The target was HypA from Acidobacteriota, a nickel metallochaperone involved in hydrogenase maturation. The site combined a helical surface, the strand beside it and the target's amino terminus.

Target sequence: MHELSIAVSIVDAVCEELQRRGDPRLIAVHLTMGALSGVVKESLLFAYDAACEGTPLAGTQLVIEETPGEEFLVTALEIEDERDAAD

The starting antibody Fv: VH: QVQLVQSGAEVKKPGSSVKVSCKASGGDDDDSDTAISWVRQAPGQGLEWMGGIFLTFDVANYAQKFQGRVTITADESTSTAYMELSSLRSEDTAVYYCARREFDEGKEVWGQGTTVTVSS VL: DIQMTQSPSSVSTSVGDRVTITCRASQDTYNLLAWYQQKPGKAPKLLIYDNPEPSSGVPSRFSGSGSGTDFTLTISTLQPEDFATYYCQQLHRIPYTFGGGTKVDIK

Residues are numbered sequentially along each chain, and those not marked heavy or light belong to the target. All structures and outcomes were computed, not measured.

The first round put histidine in place of light Arg93, which lay against Gln61 and hydrogen-bonded to the Gly59 backbone. Predicted binding was much stronger. Histidine kept both contacts and added a hydrogen bond to Asp49, suggesting that a compact polar ring could link the helix to the neighbouring loop. This became the current lead.

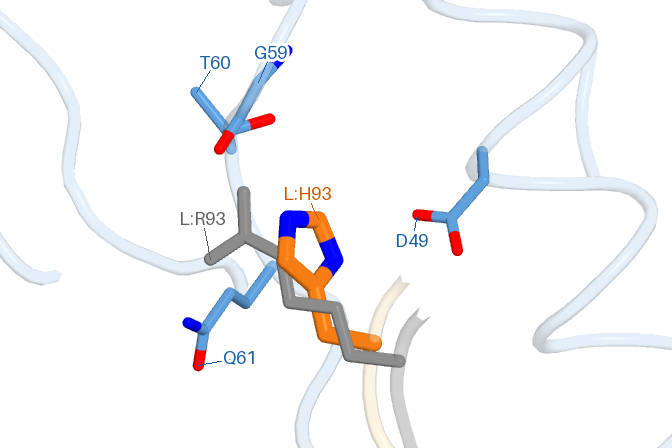
Histidine in place of light Arg93 near Asp49, Gly59 and Gln61, with the old side chain gray, the new one orange and target residues blue. Throughout, dashed lines are the polar contacts of just the one model drawn; the text follows the consensus of the predictions, so the two can differ.

Round two placed arginine at light Tyr30, which touched Val63, and valine at light Ile94, which touched Asp49. The pair came out far behind in the prediction. Both replacements kept those neighbours, and the valine's backbone hydrogen-bonded to Asp49, but light Leu32 lost Leu45 and light His92 lost Val63. Looser hydrophobic packing may have been the cost, though neither change could be singled out.

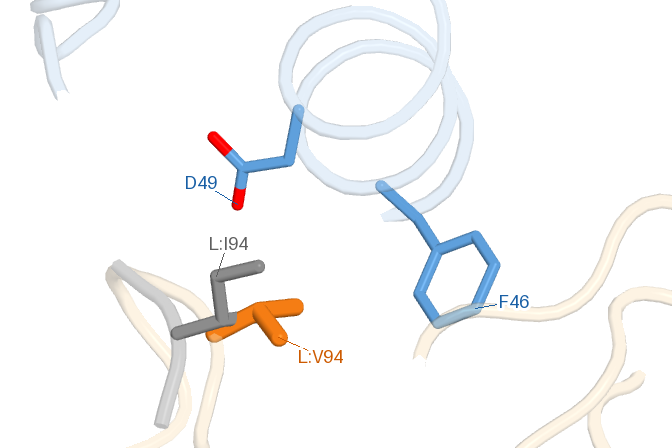
Valine in place of light Ile94, with Phe46 and Asp49.

Next came tyrosine in place of light Leu32, which rested on Glu42 and Leu45, and lysine in place of light His93, the partner of Asp49, Gly59 and Gln61. The variant was predicted to bind far worse. It had no reliable binding pose, so contacts offered no explanation.

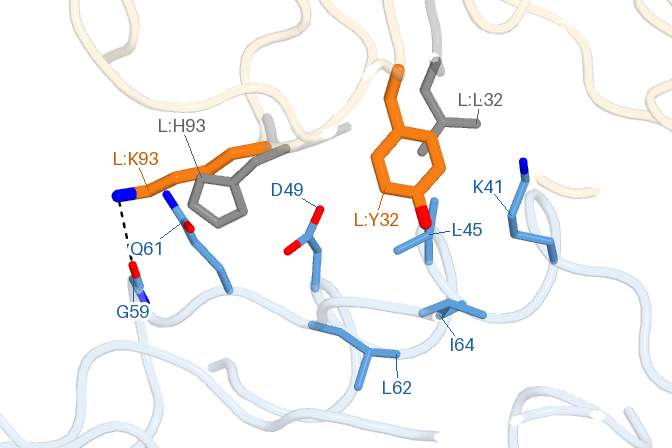
Tyrosine at light Leu32 and lysine at light His93, near Lys41, Leu45, Asp49 and Gln61.

Round four combined methionine in place of heavy Phe103, which lay over Glu42, with phenylalanine in place of light Ile94, beside Asp49. Computed binding went down sharply. Again the antibody could not be placed with confidence, leaving the cause unresolved.

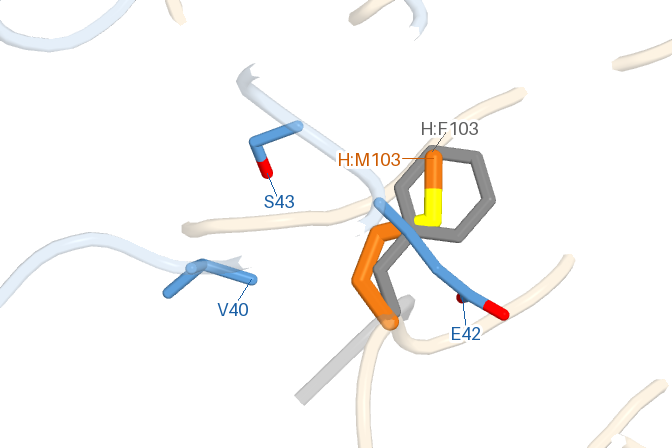
Methionine in place of heavy Phe103, with Val40, Glu42 and Ser43.

Serine in place of light Tyr30 then removed the ring that covered Val63. This design was expected to be a much weaker binder. The serine's backbone hydrogen-bonded to Lys41, but both it and light His92 were now out of contact with Val63. That hydrophobic strand residue probably needed a cover.

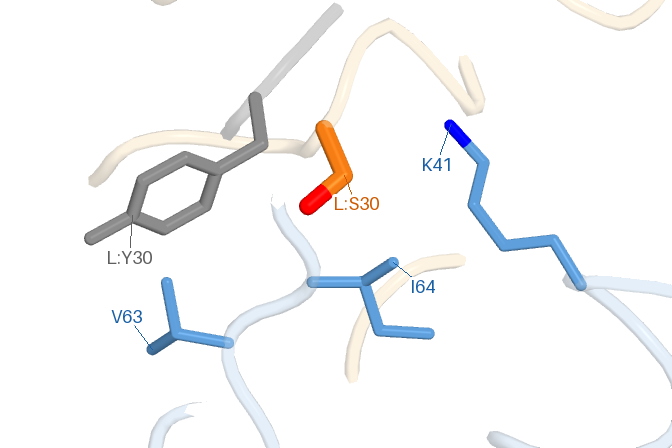
Serine in place of light Tyr30, with Lys41, Val63 and Ile64.

Round six tried isoleucine in place of light Thr29, which had no persistent contact with the target. Predicted binding was weaker. Isoleucine made none either. Elsewhere, light Asn31 bonded to Lys41, heavy Phe103 reached Ser43 and heavy Phe57 left Ala47, so the effect was presumably indirect.

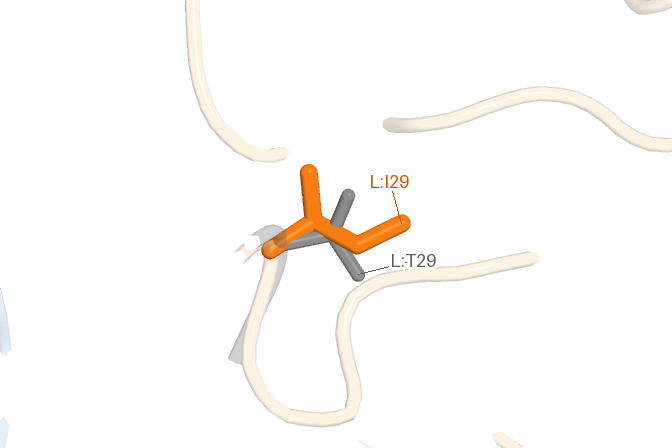
Isoleucine in place of light Thr29, with no target residue near enough to draw.

Leucine in place of heavy Phe103, over Glu42, was then paired with serine in place of light Tyr30, over Val63. The combination came out behind in the prediction. Leucine still touched Glu42, serine met Lys41, and heavy Arg101 formed a salt bridge with Glu42. As with serine alone, however, light His92 lost Val63, a plausible shared weakness.

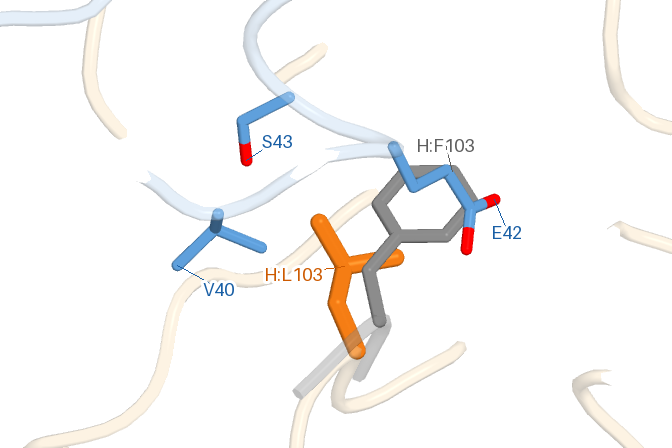
Leucine in place of heavy Phe103, with Val40, Glu42 and Ser43.

Round eight put phenylalanine in place of light His93, which hydrogen-bonded to Asp49 and the Gly59 backbone. Computed binding fell steeply. The new ring lay along Gly59, Thr60 and Gln61 but could make neither bond. Histidine's value therefore seemed to lie in its polar nitrogens more than in its flat shape.

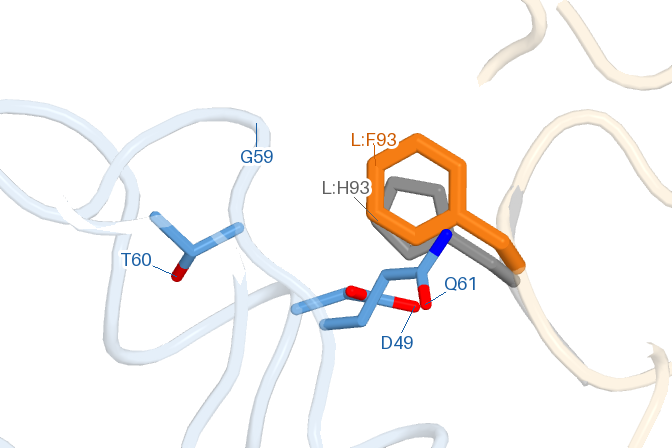
Phenylalanine in place of light His93, with Asp49, Gly59, Thr60 and Gln61.

Glutamine was next tried in place of light His92, which bonded to Gln61 and touched Val63. Predicted binding was essentially unchanged. Glutamine kept the Gln61 bond and traded the Val63 contact for a hydrogen bond to the Leu62 backbone, apparently an even exchange.

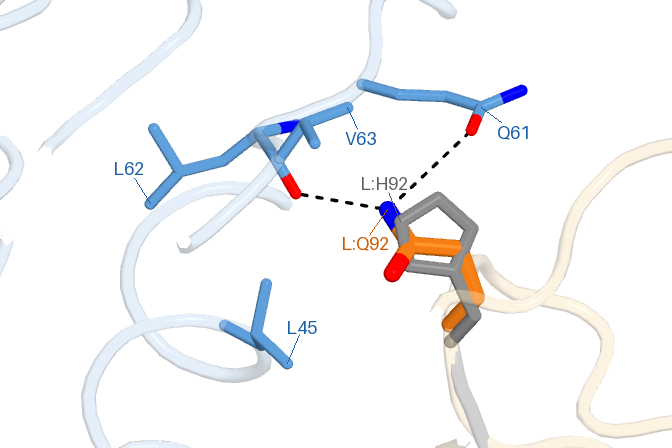
Glutamine in place of light His92, with Leu45, Gln61, Leu62 and Val63.

Round ten introduced threonine in place of light Leu32, against Glu42 and Leu45, and phenylalanine in place of light His92, against Gln61 and Val63. The design was predicted to bind better. Threonine kept leucine's contacts, while phenylalanine gave up the Gln61 hydrogen bond and spread across Leu45, Gln61, Leu62 and Val63. Heavy Arg101 also paired with Glu42. A nonpolar ring plausibly suited this largely hydrophobic patch between helix and strand, and the smaller threonine may have made room, but their shares could not be separated. Both entered the current lead.

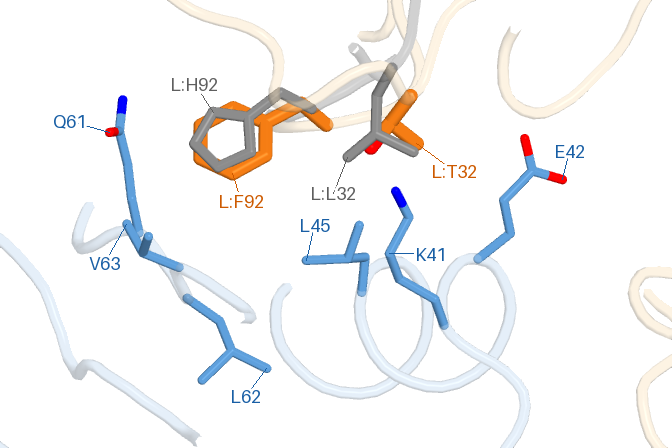
Phenylalanine at light His92 and threonine at light Leu32, with Glu42, Leu45, Leu62 and Val63.

Valine then replaced heavy Ile53, which only grazed Phe46, and glutamine replaced light Asp50, which paired with Lys41 but sat near the like-charged Glu42. The variant came out level in the prediction. Valine remained peripheral, and glutamine simply rested on Glu42. Losing an attraction together with a repulsion may have cancelled out.

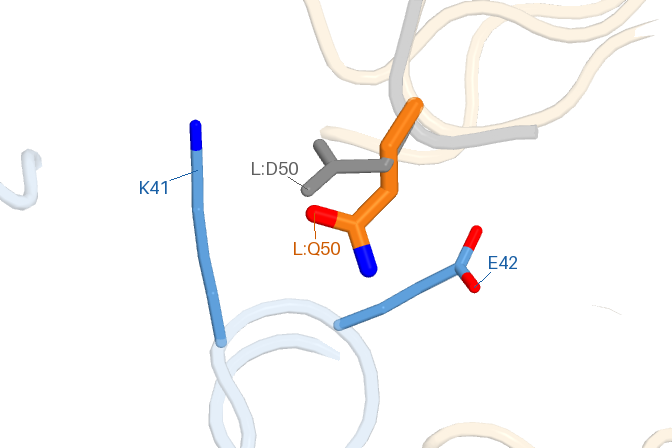
Glutamine in place of light Asp50, with Lys41 and Glu42.

Round twelve set isoleucine in place of heavy Asn61, which touched Ala50, and threonine in place of heavy Arg101, the salt-bridge partner of Glu42. The result was expected to be a weaker binder. Isoleucine covered Phe46, Asp49 and Ala50, but threonine had no lasting hold on the target. Light His93 and light Ile94 also lost their hydrogen bonds to Asp49, and light Phe92 left Leu45. These losses probably outweighed the new packing, whichever change was responsible.

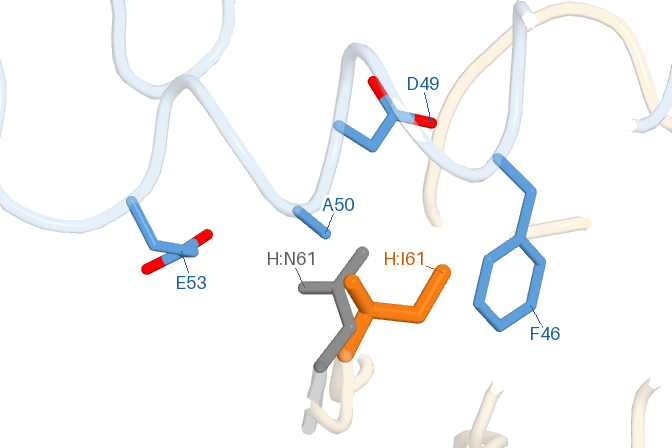
Isoleucine in place of heavy Asn61, with Phe46, Asp49, Ala50 and Glu53.

Serine in place of light Tyr30 returned in round thirteen, when the tyrosine touched Val63 and bonded through its backbone to Lys41. Computed binding went up. Serine kept the Lys41 bond, settled against Ile64 and hydrogen-bonded to its backbone, while heavy Asn61 bonded to the Phe46 backbone. The contrast with round five probably lay in the neighbours: with light Phe92 covering Val63, tyrosine could be spared and a small hydroxyl could approach the strand. Serine joined the current lead.

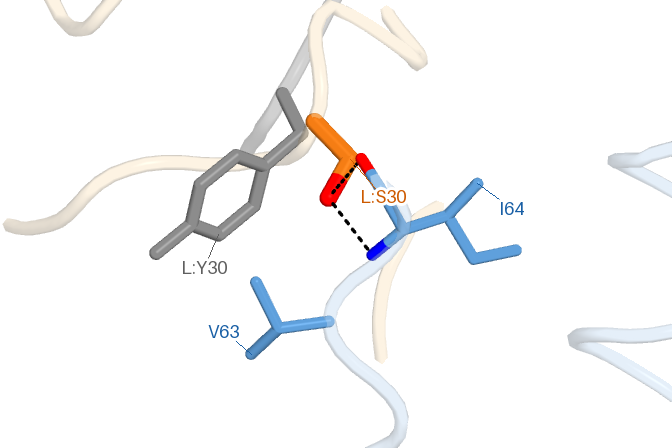
Serine in place of light Tyr30, with Val63 and Ile64.

Glutamine was then put in place of heavy Asp33, which bonded to Ser43 and lay near the like-charged Glu3. Predicted binding stayed about the same. Glutamine bonded to both and touched Val40, while heavy Phe54 lost Met1. The tidier local chemistry brought no evident benefit.

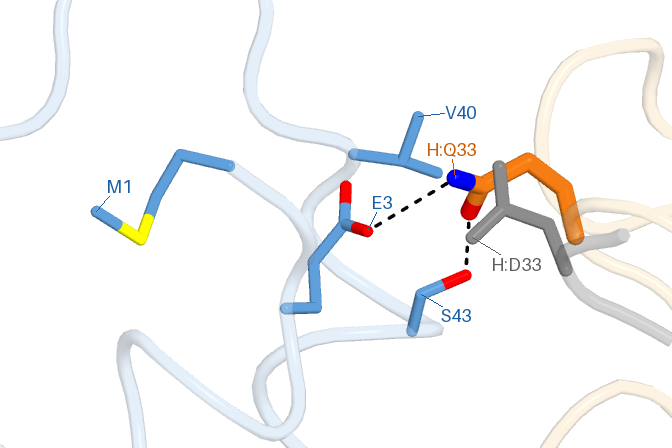
Glutamine in place of heavy Asp33, with Met1, Glu3, Val40 and Ser43.

Round fifteen tested lysine in place of heavy Asn61, which now hydrogen-bonded to the backbones of Phe46 and Ala50. The variant was predicted to bind much worse. Lysine formed a salt bridge with Glu53 and bonded to the Asp49 backbone, but asparagine's bonds disappeared, as did the one from light Ile94 to Asp49. A long charged chain seemed a poor substitute for a short amide fitted against the helix.

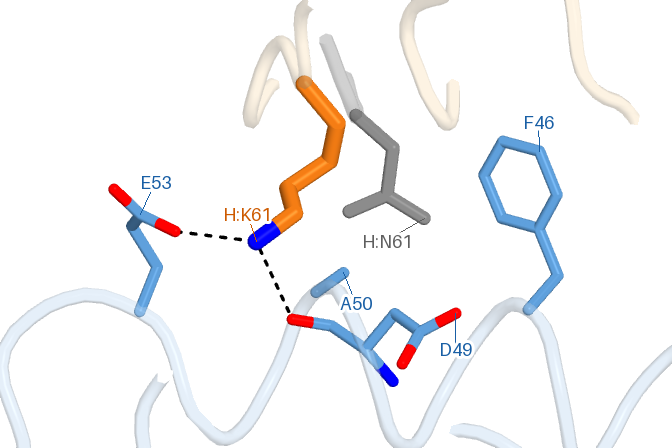
Lysine in place of heavy Asn61, with Phe46, Asp49, Ala50 and Glu53.

Aspartate in place of heavy Ser32 altered a position with no regular target contact. Computed binding held steady. Aspartate also stayed clear of the target, which probably explained the tolerance.

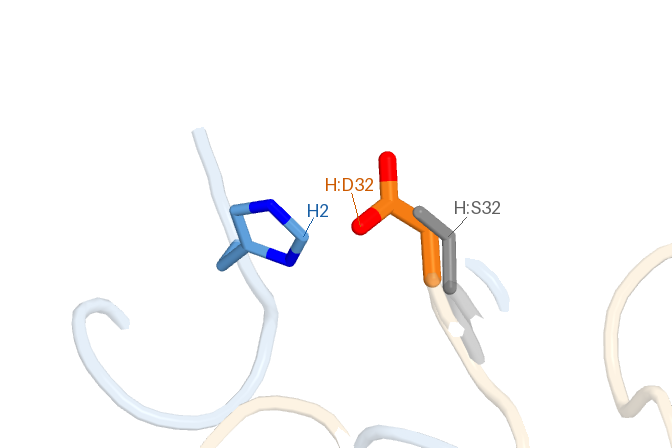
Aspartate in place of heavy Ser32, with the target's His2.

Round seventeen put isoleucine in place of heavy Phe57, which lay on Met1 and Leu4. The prediction placed the two designs about even. Isoleucine kept both contacts, suggesting that hydrophobic bulk sufficed here without an aromatic ring.

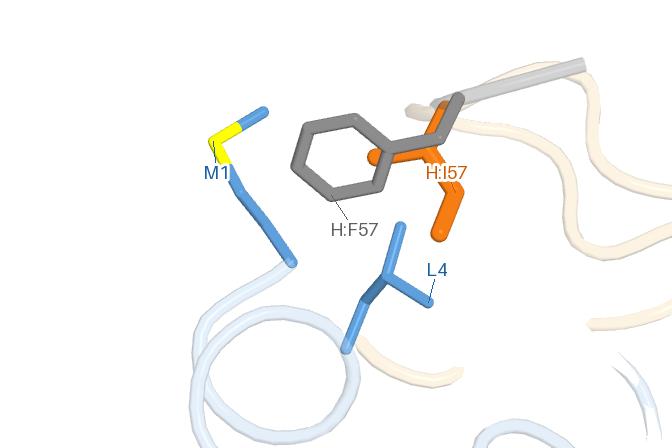
Isoleucine in place of heavy Phe57, with Met1 and Leu4.

The best design overall came from round thirteen and carried light Ser30, Thr32, Phe92 and His93. Its interface was modelled with confidence, and it was expected to be a far stronger binder than the starting antibody.

Its sequence: VH: QVQLVQSGAEVKKPGSSVKVSCKASGGDDDDSDTAISWVRQAPGQGLEWMGGIFLTFDVANYAQKFQGRVTITADESTSTAYMELSSLRSEDTAVYYCARREFDEGKEVWGQGTTVTVSS VL: DIQMTQSPSSVSTSVGDRVTITCRASQDTSNTLAWYQQKPGKAPKLLIYDNPEPSSGVPSRFSGSGSGTDFTLTISTLQPEDFATYYCQQLFHIPYTFGGGTKVDIK

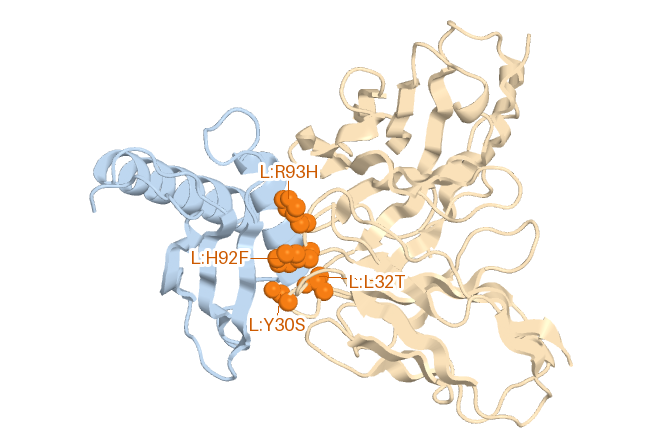
The final complex, with the target pale blue, the antibody pale orange and side chains that differ from the start as orange spheres.

Taken together, the predictions favored histidine at light 93, linking Asp49 to the Gly59 backbone, and phenylalanine at light 92, over Leu45, Leu62 and Val63, with threonine at light 32. Only with that pair present did they favor serine at light 30, against Ile64. On the heavy chain they supported keeping Asn61 against the helix backbone and, less certainly, Arg101 and Phe103 at Glu42. Either hydrophobic side chain tried at heavy 57 served for Met1 and Leu4. They argued against uncovering Val63, a nonpolar ring at light 93, lysine at heavy 61 and isoleucine at light 29. Removing like charges near Glu3 or Glu42 offered no clear predicted gain.